Tuning an antibody against a DUF1878 family protein

The surface this antibody covers is mostly helical, a mix of aromatic and aliphatic side chains with lysines, glutamates and glutamines among them. It belongs to a DUF1878 family protein from Paenibacillus, and the binder is an Fv, made of the variable domains VH and VL.

Target sequence: MIILTESLEEKVQRLELYVSLLRQITLEPEQYRLWDWIIANGLNEKQFNEIKNVLKKYVMSLKQETNIPTFDDISTELIQVLSPNEYIANPRGVFQLLRNAVKMAPYQSLQYYLNHTQE

Starting design: VH: QVQLVQSGAEVKKPGSSVKVSCKASGGTLSGHAVHWVRQAPGQGLEWMGEITMFVDLTDYNQRFKGRVTITADESTSTAYMELSSLRSEDTAVYYCARLELLEDRLIVAIWGQGTLVTVSS VL: DIVMTQTPLSLSVTPGQPASISCRSSQSLLFAGRYIVLHWYLQKPGQSPQLLIYEASNRASGVPDRFSGSGSGTDFTLKISRVEAEDVGVYYCMQDLLGRLTFGQGTKLEIK

Here is the predicted structure of the unmutated complex.
């Protein structure tokens, strides 16, 4: 069986991440919907950190109110992060990620991208 | 129930710095946006900035650019606001506030008790 | 910056009578075609602000039904149908369109 191999150190890092996310989820489950989605899709610590960076970038870009990035912009960056997971590394997976992200305090403004994707 | 407890009142000289703390009890600040808002005596409310610890998101009011630094300590669920180069007009009560989920929206609803900072020469 | 303008800045009301406070924003507070990101706070004497109305018209938990909010776009109103002694304090409207908060100047309500 040829799979993308995860070293023992990488597996430990992923499990330590999941423990920290689960600790937050147990306190207020409705306010940590993105963490649950990350765990459910088996994302690793590198992907988690990259998602945080992309989401932060776009939250800050919306605050400029000029030259506002498009859904295609954020989608392209997130698809690259979610690769090589073919199940979610596509626009549908990005939409799912964002739907869960907007239920969390720092990412609520990203609702902008969900309400304009119907075009 | 989450409560925000702030550090005690401070008296400072012009040109110095102050660091105010905001600690959650009965809950956590991890992954929550915490805002800092000040109120000069007899005046209105002025937003200073925000931090969301765990995801490393900060944002500042341009009026305080270069003078305010907002940080956090995840292990103690404590946010900090440091204001440097203090002037007499910085005399104010400094509040921290956290968002609460109300229905399906996150709204600023949980406030600390406030910290009076007095700057006098 | 989104400027929030309240009128009046001071209001003196006989107990039992109605009160009305206006808030105008420098730009629309309709976010993503769906959310009205305008909120009202009451700061009673010596206390921290407390949430009164969220998203223009929804009462926060424990807020009496004599408080109501309305409005859309740039014009918003807070109404108190019958003012009571416990309602004294300063009322603030606030916007959080993109997480950068701005407040109205405040309206001080006092009893005649």

Every structure and binding outcome here is computed, and none is measured in an experiment. Numbering runs sequentially along each chain, without an antibody numbering scheme. Binder residues carry a VH or VL label, and unlabelled residues are the target's.

In the starting model, CDR-H2 lies against L21, W35, F48 and P106, while CDR-H1 forms hydrogen bonds along the stretch from Q24 to Y32. CDR-H3 covers A105 and Q108, CDR-L1 reaches from S109 to N115, and CDR-L3 meets K63. Each design is built on the running best, initially this starting antibody, and compared with it.

What does VH H32I do in CDR-H1?

Prediction: it binds far worse. The original histidine hydrogen bonds to E28, Q31 and Y32, which an isoleucine side chain cannot do. That is a plausible cause, though the mutant gives no reliable complex to inspect.

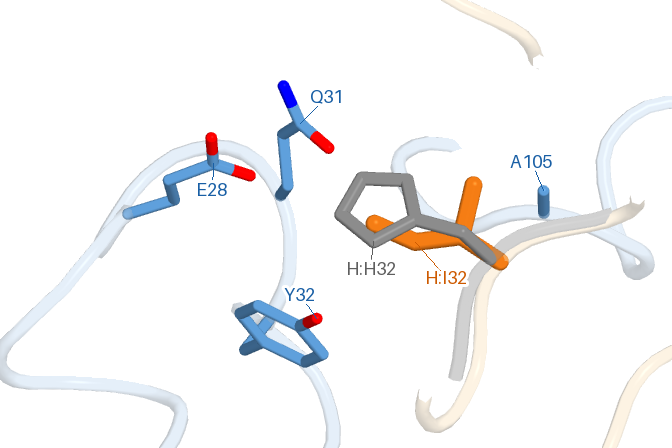
VH H32I, with the old side chain in gray, the new one in orange and target residues E28, Q31, Y32 and A105 in blue. The close-ups each come from a single predicted structure, whose polar contacts are dashed; only those that persist from model to model count as bonds in the text.

How does VH F54Y fare in CDR-H2?

Prediction: binding is worse. Tyrosine keeps the phenylalanine's packing against L21, W35 and F48 and adds a hydrogen bond to S20, while VH S30 stops packing against Q24. The new bond may not repay the cost of placing a hydroxyl in such a greasy spot.

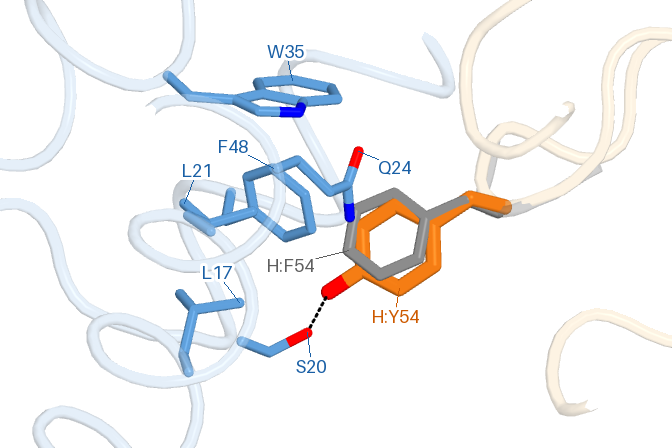
VH F54Y among target residues S20, L21, W35 and F48.

What about VH L99D in CDR-H3?

Prediction: binding is about the same, so the mutation is not kept. Leucine rests on A105, whereas aspartate only grazes it, and CDR-H1 gives up some contact with Q24, L27 and Q31. The leucine's packing apparently contributes little.

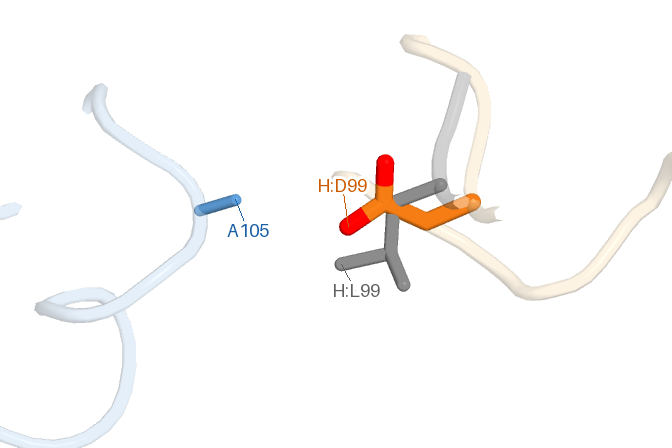
VH L99D beside target residue A105.

What happens with VH T28I/F54M/R105T, a mutation in each VH loop?

Prediction: this design binds far worse. Beforehand, VH T28 touches L27, VH F54 sits against L21, W35 and F48, and VH R105 lies along Q108. Afterwards the antibody cannot be placed with confidence. Losing the aromatic ring is a reasonable suspect, but the mutations cannot be judged separately.

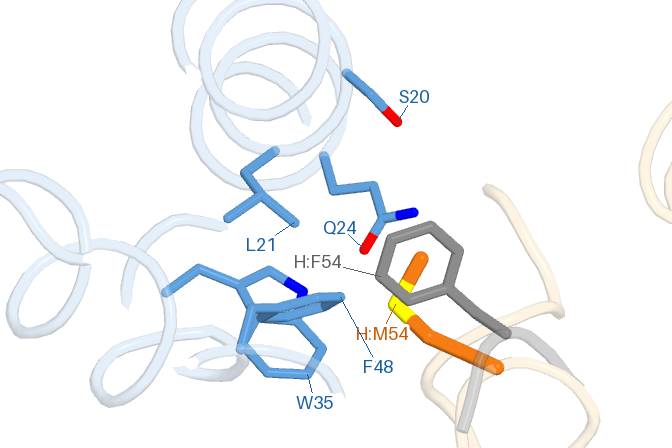
VH F54M with target residues L21, Q24, W35 and F48.

How does CDR-L3 respond to VL R100P?

Prediction: far worse binding. The arginine packs against K63 despite their shared positive charge. Proline removes that repulsion, but also the long side chain, and it constrains the backbone. A distorted loop could be responsible, although there is no dependable model of the complex to check.

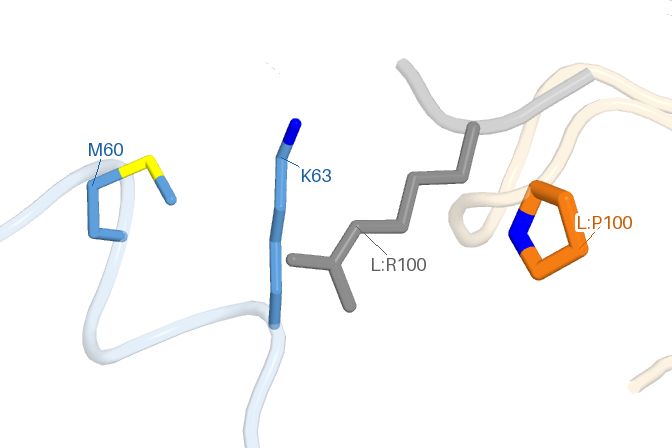
VL R100P near target residues M60 and K63.

What comes of VH S30I/V55Y together with VL F31Y?

Prediction: the combination binds better and becomes the running best. In CDR-H2, VH V55 packs against W35, K52 and P106; the tyrosine instead hydrogen bonds to W35 and extends the packing to M104 and Y107. In CDR-L1, VL Y31 trades contact with Q111 and Y112 for a hydrogen bond to the S109 backbone. In CDR-H1, VH I30 loses the serine's hold on Q24 but keeps its backbone bond to Y32.

Elsewhere, VH R105 gains a bond to Q111 and VL R34 one to N115, while VH H32 loses its bond to E28 and VH F54 leaves L21. No single mutation can claim the gain.

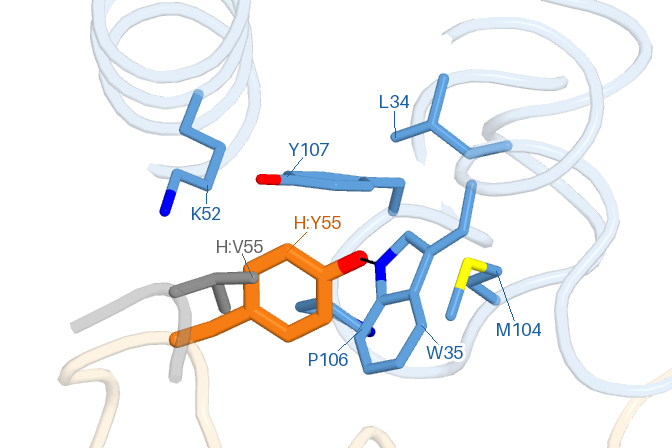
VH V55Y with target residues W35, K52, M104, P106 and Y107.

On this new background, what does VH H32Y/L57F/L106N do?

Prediction: it binds worse. VH Y32 bonds to E28, where the histidine had been leaning on Q31. In CDR-H2, VH F57 adds V59 to the leucine's contacts with K56 and P106. In CDR-H3, VH N106 exchanges packing against M104 and Q108 for a side-chain hydrogen bond to Q108. Meanwhile VH Y55 loses its W35 bond and K52 packing, so local gains may come at a cost elsewhere. This design alone cannot assign the blame.

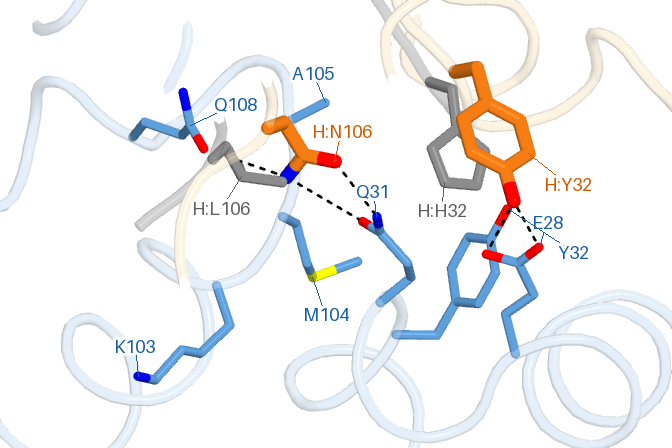
VH H32Y/L106N with target residues E28, Q31, M104, A105 and Q108.

What is the effect of VL R34A in CDR-L1?

Prediction: binding is essentially unchanged, and the running best stands. Alanine gives up the arginine's hydrogen bond to N115, and the bond from VH R105 to Q111 also goes, while VL A32 settles against N115. These polar contacts seem dispensable.

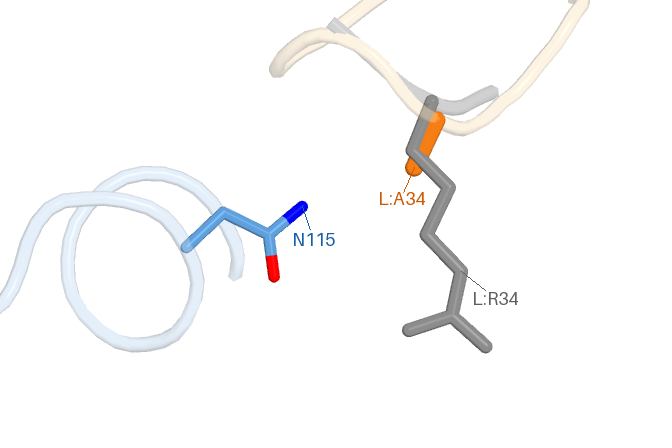
VL R34A next to target residue N115.

And VH H32Y on its own?

Prediction: binding is far worse. Tyrosine keeps the contact with Q31 and adds a bond to E28, which looks attractive locally. Yet VH Y55 again loses its W35 bond and K52 packing, and VH R105 comes off Q108. The larger ring probably shifts how the other loops sit. With isoleucine also scoring poorly, this position appears to favor histidine's combination of polarity and modest size.

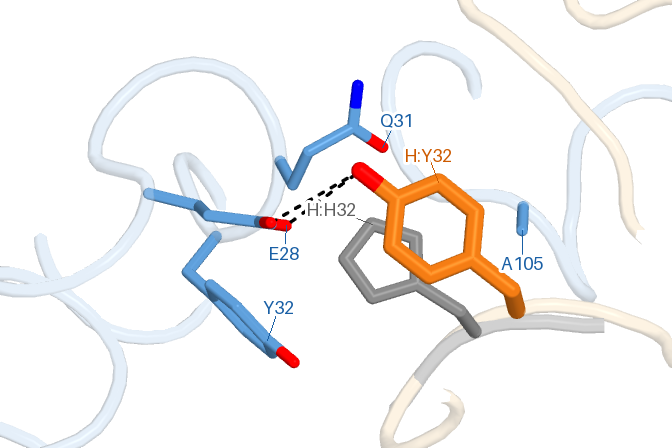
VH H32Y facing target residues E28, Q31, Y32 and A105.

What if VH H32Y/L106N is combined with VL R34A?

Prediction: the design binds worse than the running best. VH Y32 again bonds to E28, VH N106 swaps some of the leucine's packing for bonds to Q31 and Q108, and VL A34 scarcely reaches N115. VH Y55 suffers the same losses as in the other designs carrying VH H32Y. The drop is smaller than with that mutation alone, suggesting that its companions partly compensate.

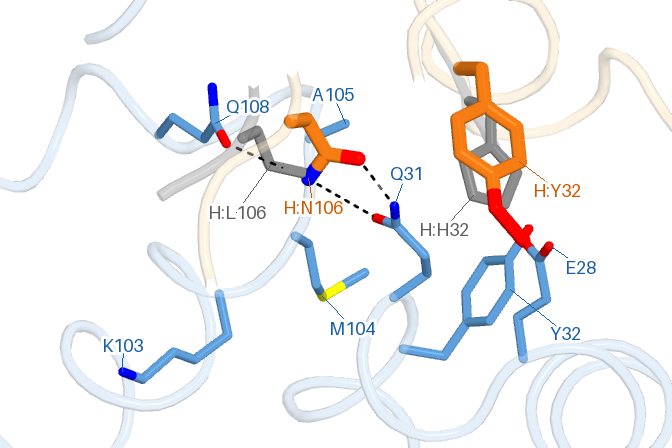
VH H32Y/L106N with target residues E28, Q31, K103, A105 and Q108.

How does VH Y55V/L106N fare with VL R34A?

Prediction: it binds better, and all three mutations pass into the running best. Restored VH V55 packs against W35, K52, P106 and Y107, giving up the tyrosine's hydrogen bond and M104 contact. VH N106 keeps the leucine's A105 contact and backbone bond to Q108, and now bonds to the K103 backbone. VL A34 again lets go of N115.

VH H32 regains E28, VH F54 regains L21 and VH I30 meets Q24, though VH L57 slips off K56 and P106. The smaller valine may let the neighboring residues seat more comfortably, but its effect is not isolated.

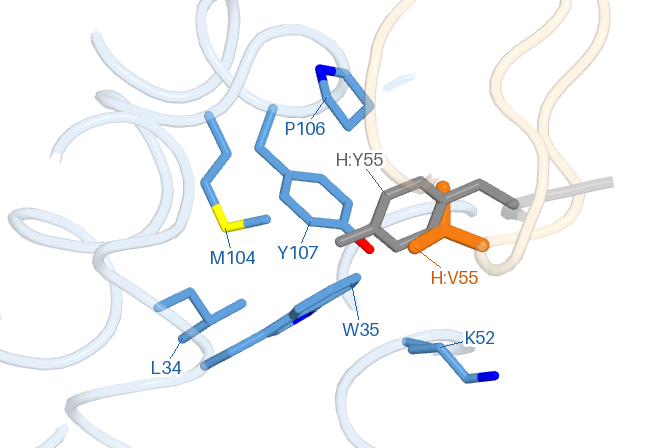
VH Y55V with target residues W35, K52, P106 and Y107.

What does VH V55F do at the same CDR-H2 position?

Prediction: worse binding. Phenylalanine reaches M104 but loses the valine's contact with K52. VH I30 also leaves Q24, VH H32 loses its bond to Y32, and VH L57 leaves V59. Tyrosine here was part of an improved design, so rings are not excluded, but their bulk seems to cost contacts nearby.

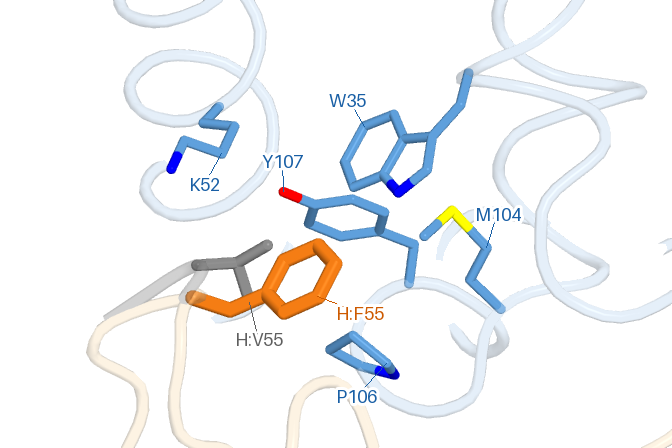
VH V55F with target residues W35, K52, M104, P106 and Y107.

What about VH F54L/D104Q with VL A34K?

Prediction: this one binds worse. VH L54 touches Y32 and W35 but lacks the phenylalanine's contacts with L21 and F48 and its backbone bond to K52. CDR-H1 also loses hydrogen bonds to Y32. The other mutated positions, in CDR-H3 and CDR-L1, hardly engage the target before or after, which makes the missing ring the likeliest cause without proving it.

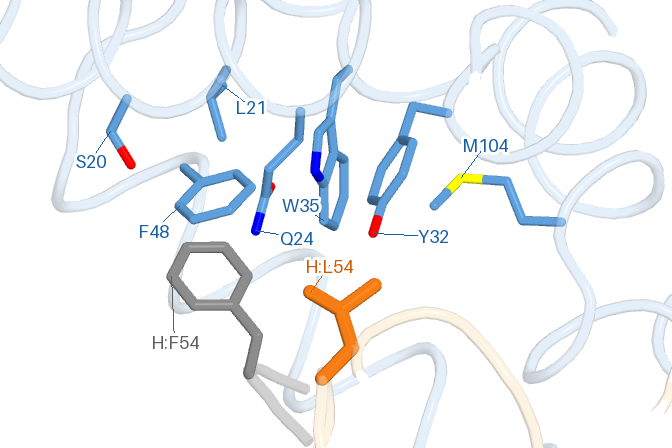
VH F54L among target residues L21, Y32, W35 and F48.

How does VH I30F play out in CDR-H1?

Prediction: the antibody binds worse. Phenylalanine makes the same Q24 contact and backbone bond to Y32 as isoleucine, and hydrogen bonds even appear from VH N106 to Q31 and from VL R100 to the K63 backbone. The contacts do not explain this result.

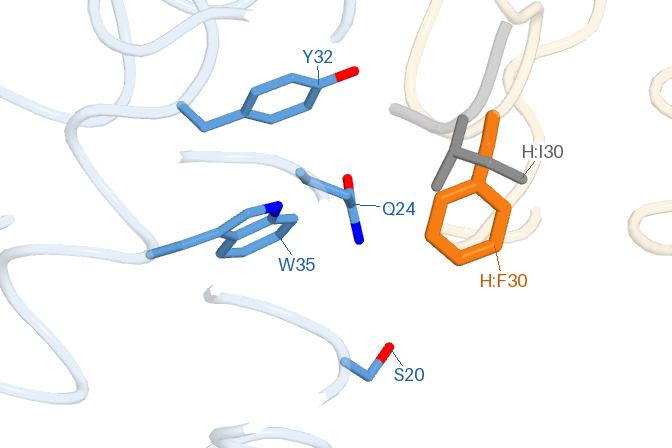
VH I30F near target residues S20, Q24, Y32 and W35.

What does VH L57F do by itself in CDR-H2?

Prediction: it binds far better and becomes the running best. Leucine touches only V59, whereas phenylalanine spans K56, V59, M60 and P106. Its broad ring probably fills the space between these separate stretches of the target, covering nonpolar surface that includes the lysine's carbon chain. VH F54 gains S20 and VH D59 gains M60. In CDR-H1, packing against Q24 and Q31 is lost, and the backbone bond to Y32 passes from VH I30 to VH G31.

The same mutation appeared earlier in a design predicted to bind worse, where VH H32Y or the different background may have masked its value.

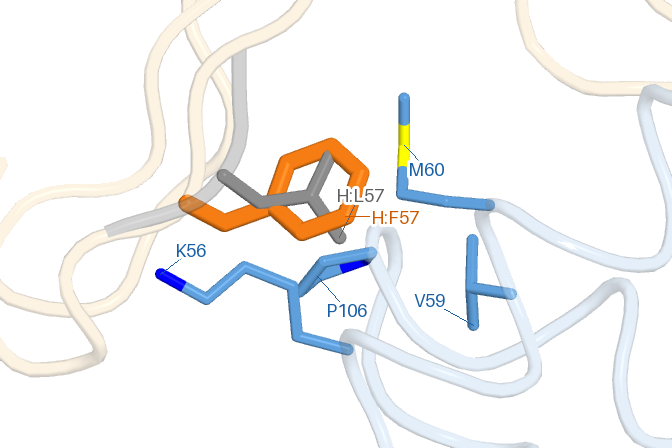
VH L57F against target residues K56, V59, M60 and P106.

That design is the best overall. It carries VH S30I/L57F/L106N and VL F31Y/R34A, has a confidently modelled interface, and is predicted to bind far better than the start.

Final design: VH: QVQLVQSGAEVKKPGSSVKVSCKASGGTLIGHAVHWVRQAPGQGLEWMGEITMFVDFTDYNQRFKGRVTITADESTSTAYMELSSLRSEDTAVYYCARLELLEDRNIVAIWGQGTLVTVSS VL: DIVMTQTPLSLSVTPGQPASISCRSSQSLLYAGAYIVLHWYLQKPGQSPQLLIYEASNRASGVPDRFSGSGSGTDFTLKISRVEAEDVGVYYCMQDLLGRLTFGQGTKLEIK

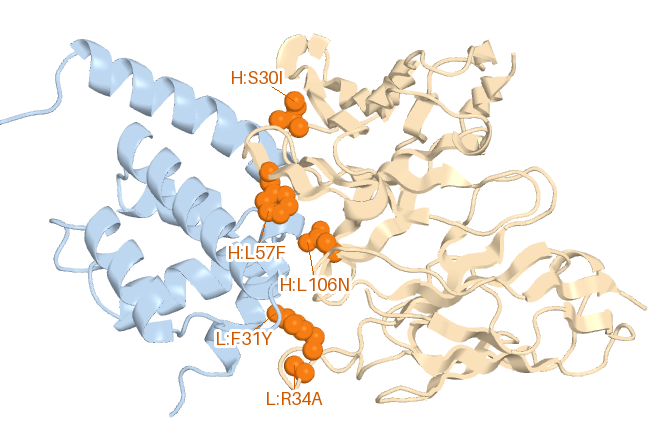
The whole final complex, with the target in pale blue, the binder in pale orange and side chains that differ from the start as orange spheres.

The predictions favor a binder anchored by well-fitted hydrophobic side chains in CDR-H2: VH F54 against L21, W35 and F48, VH F57 bridging V59, M60 and P106, and compact VH V55 between them. In CDR-H1 they favor histidine at VH 32, within bonding reach of E28. Around this core, the best model has salt bridges from VH D56 to K52, VH D59 to K63 and VH R98 to E28. VH N106 and VL Y31 offer polar groups to the target backbone, although neither is tested alone.

The predictions argue against replacing VH H32 with isoleucine or tyrosine, adding a hydroxyl to VH F54 and, less certainly, removing its ring. They also disfavor phenylalanine at VH 30 or VH 55 and proline at VL 100, while VH 99 and VL 34 look more forgiving. On this surface, extra bulk or a new hydrogen bond is expected to help mainly when the CDR-H2 core stays well seated.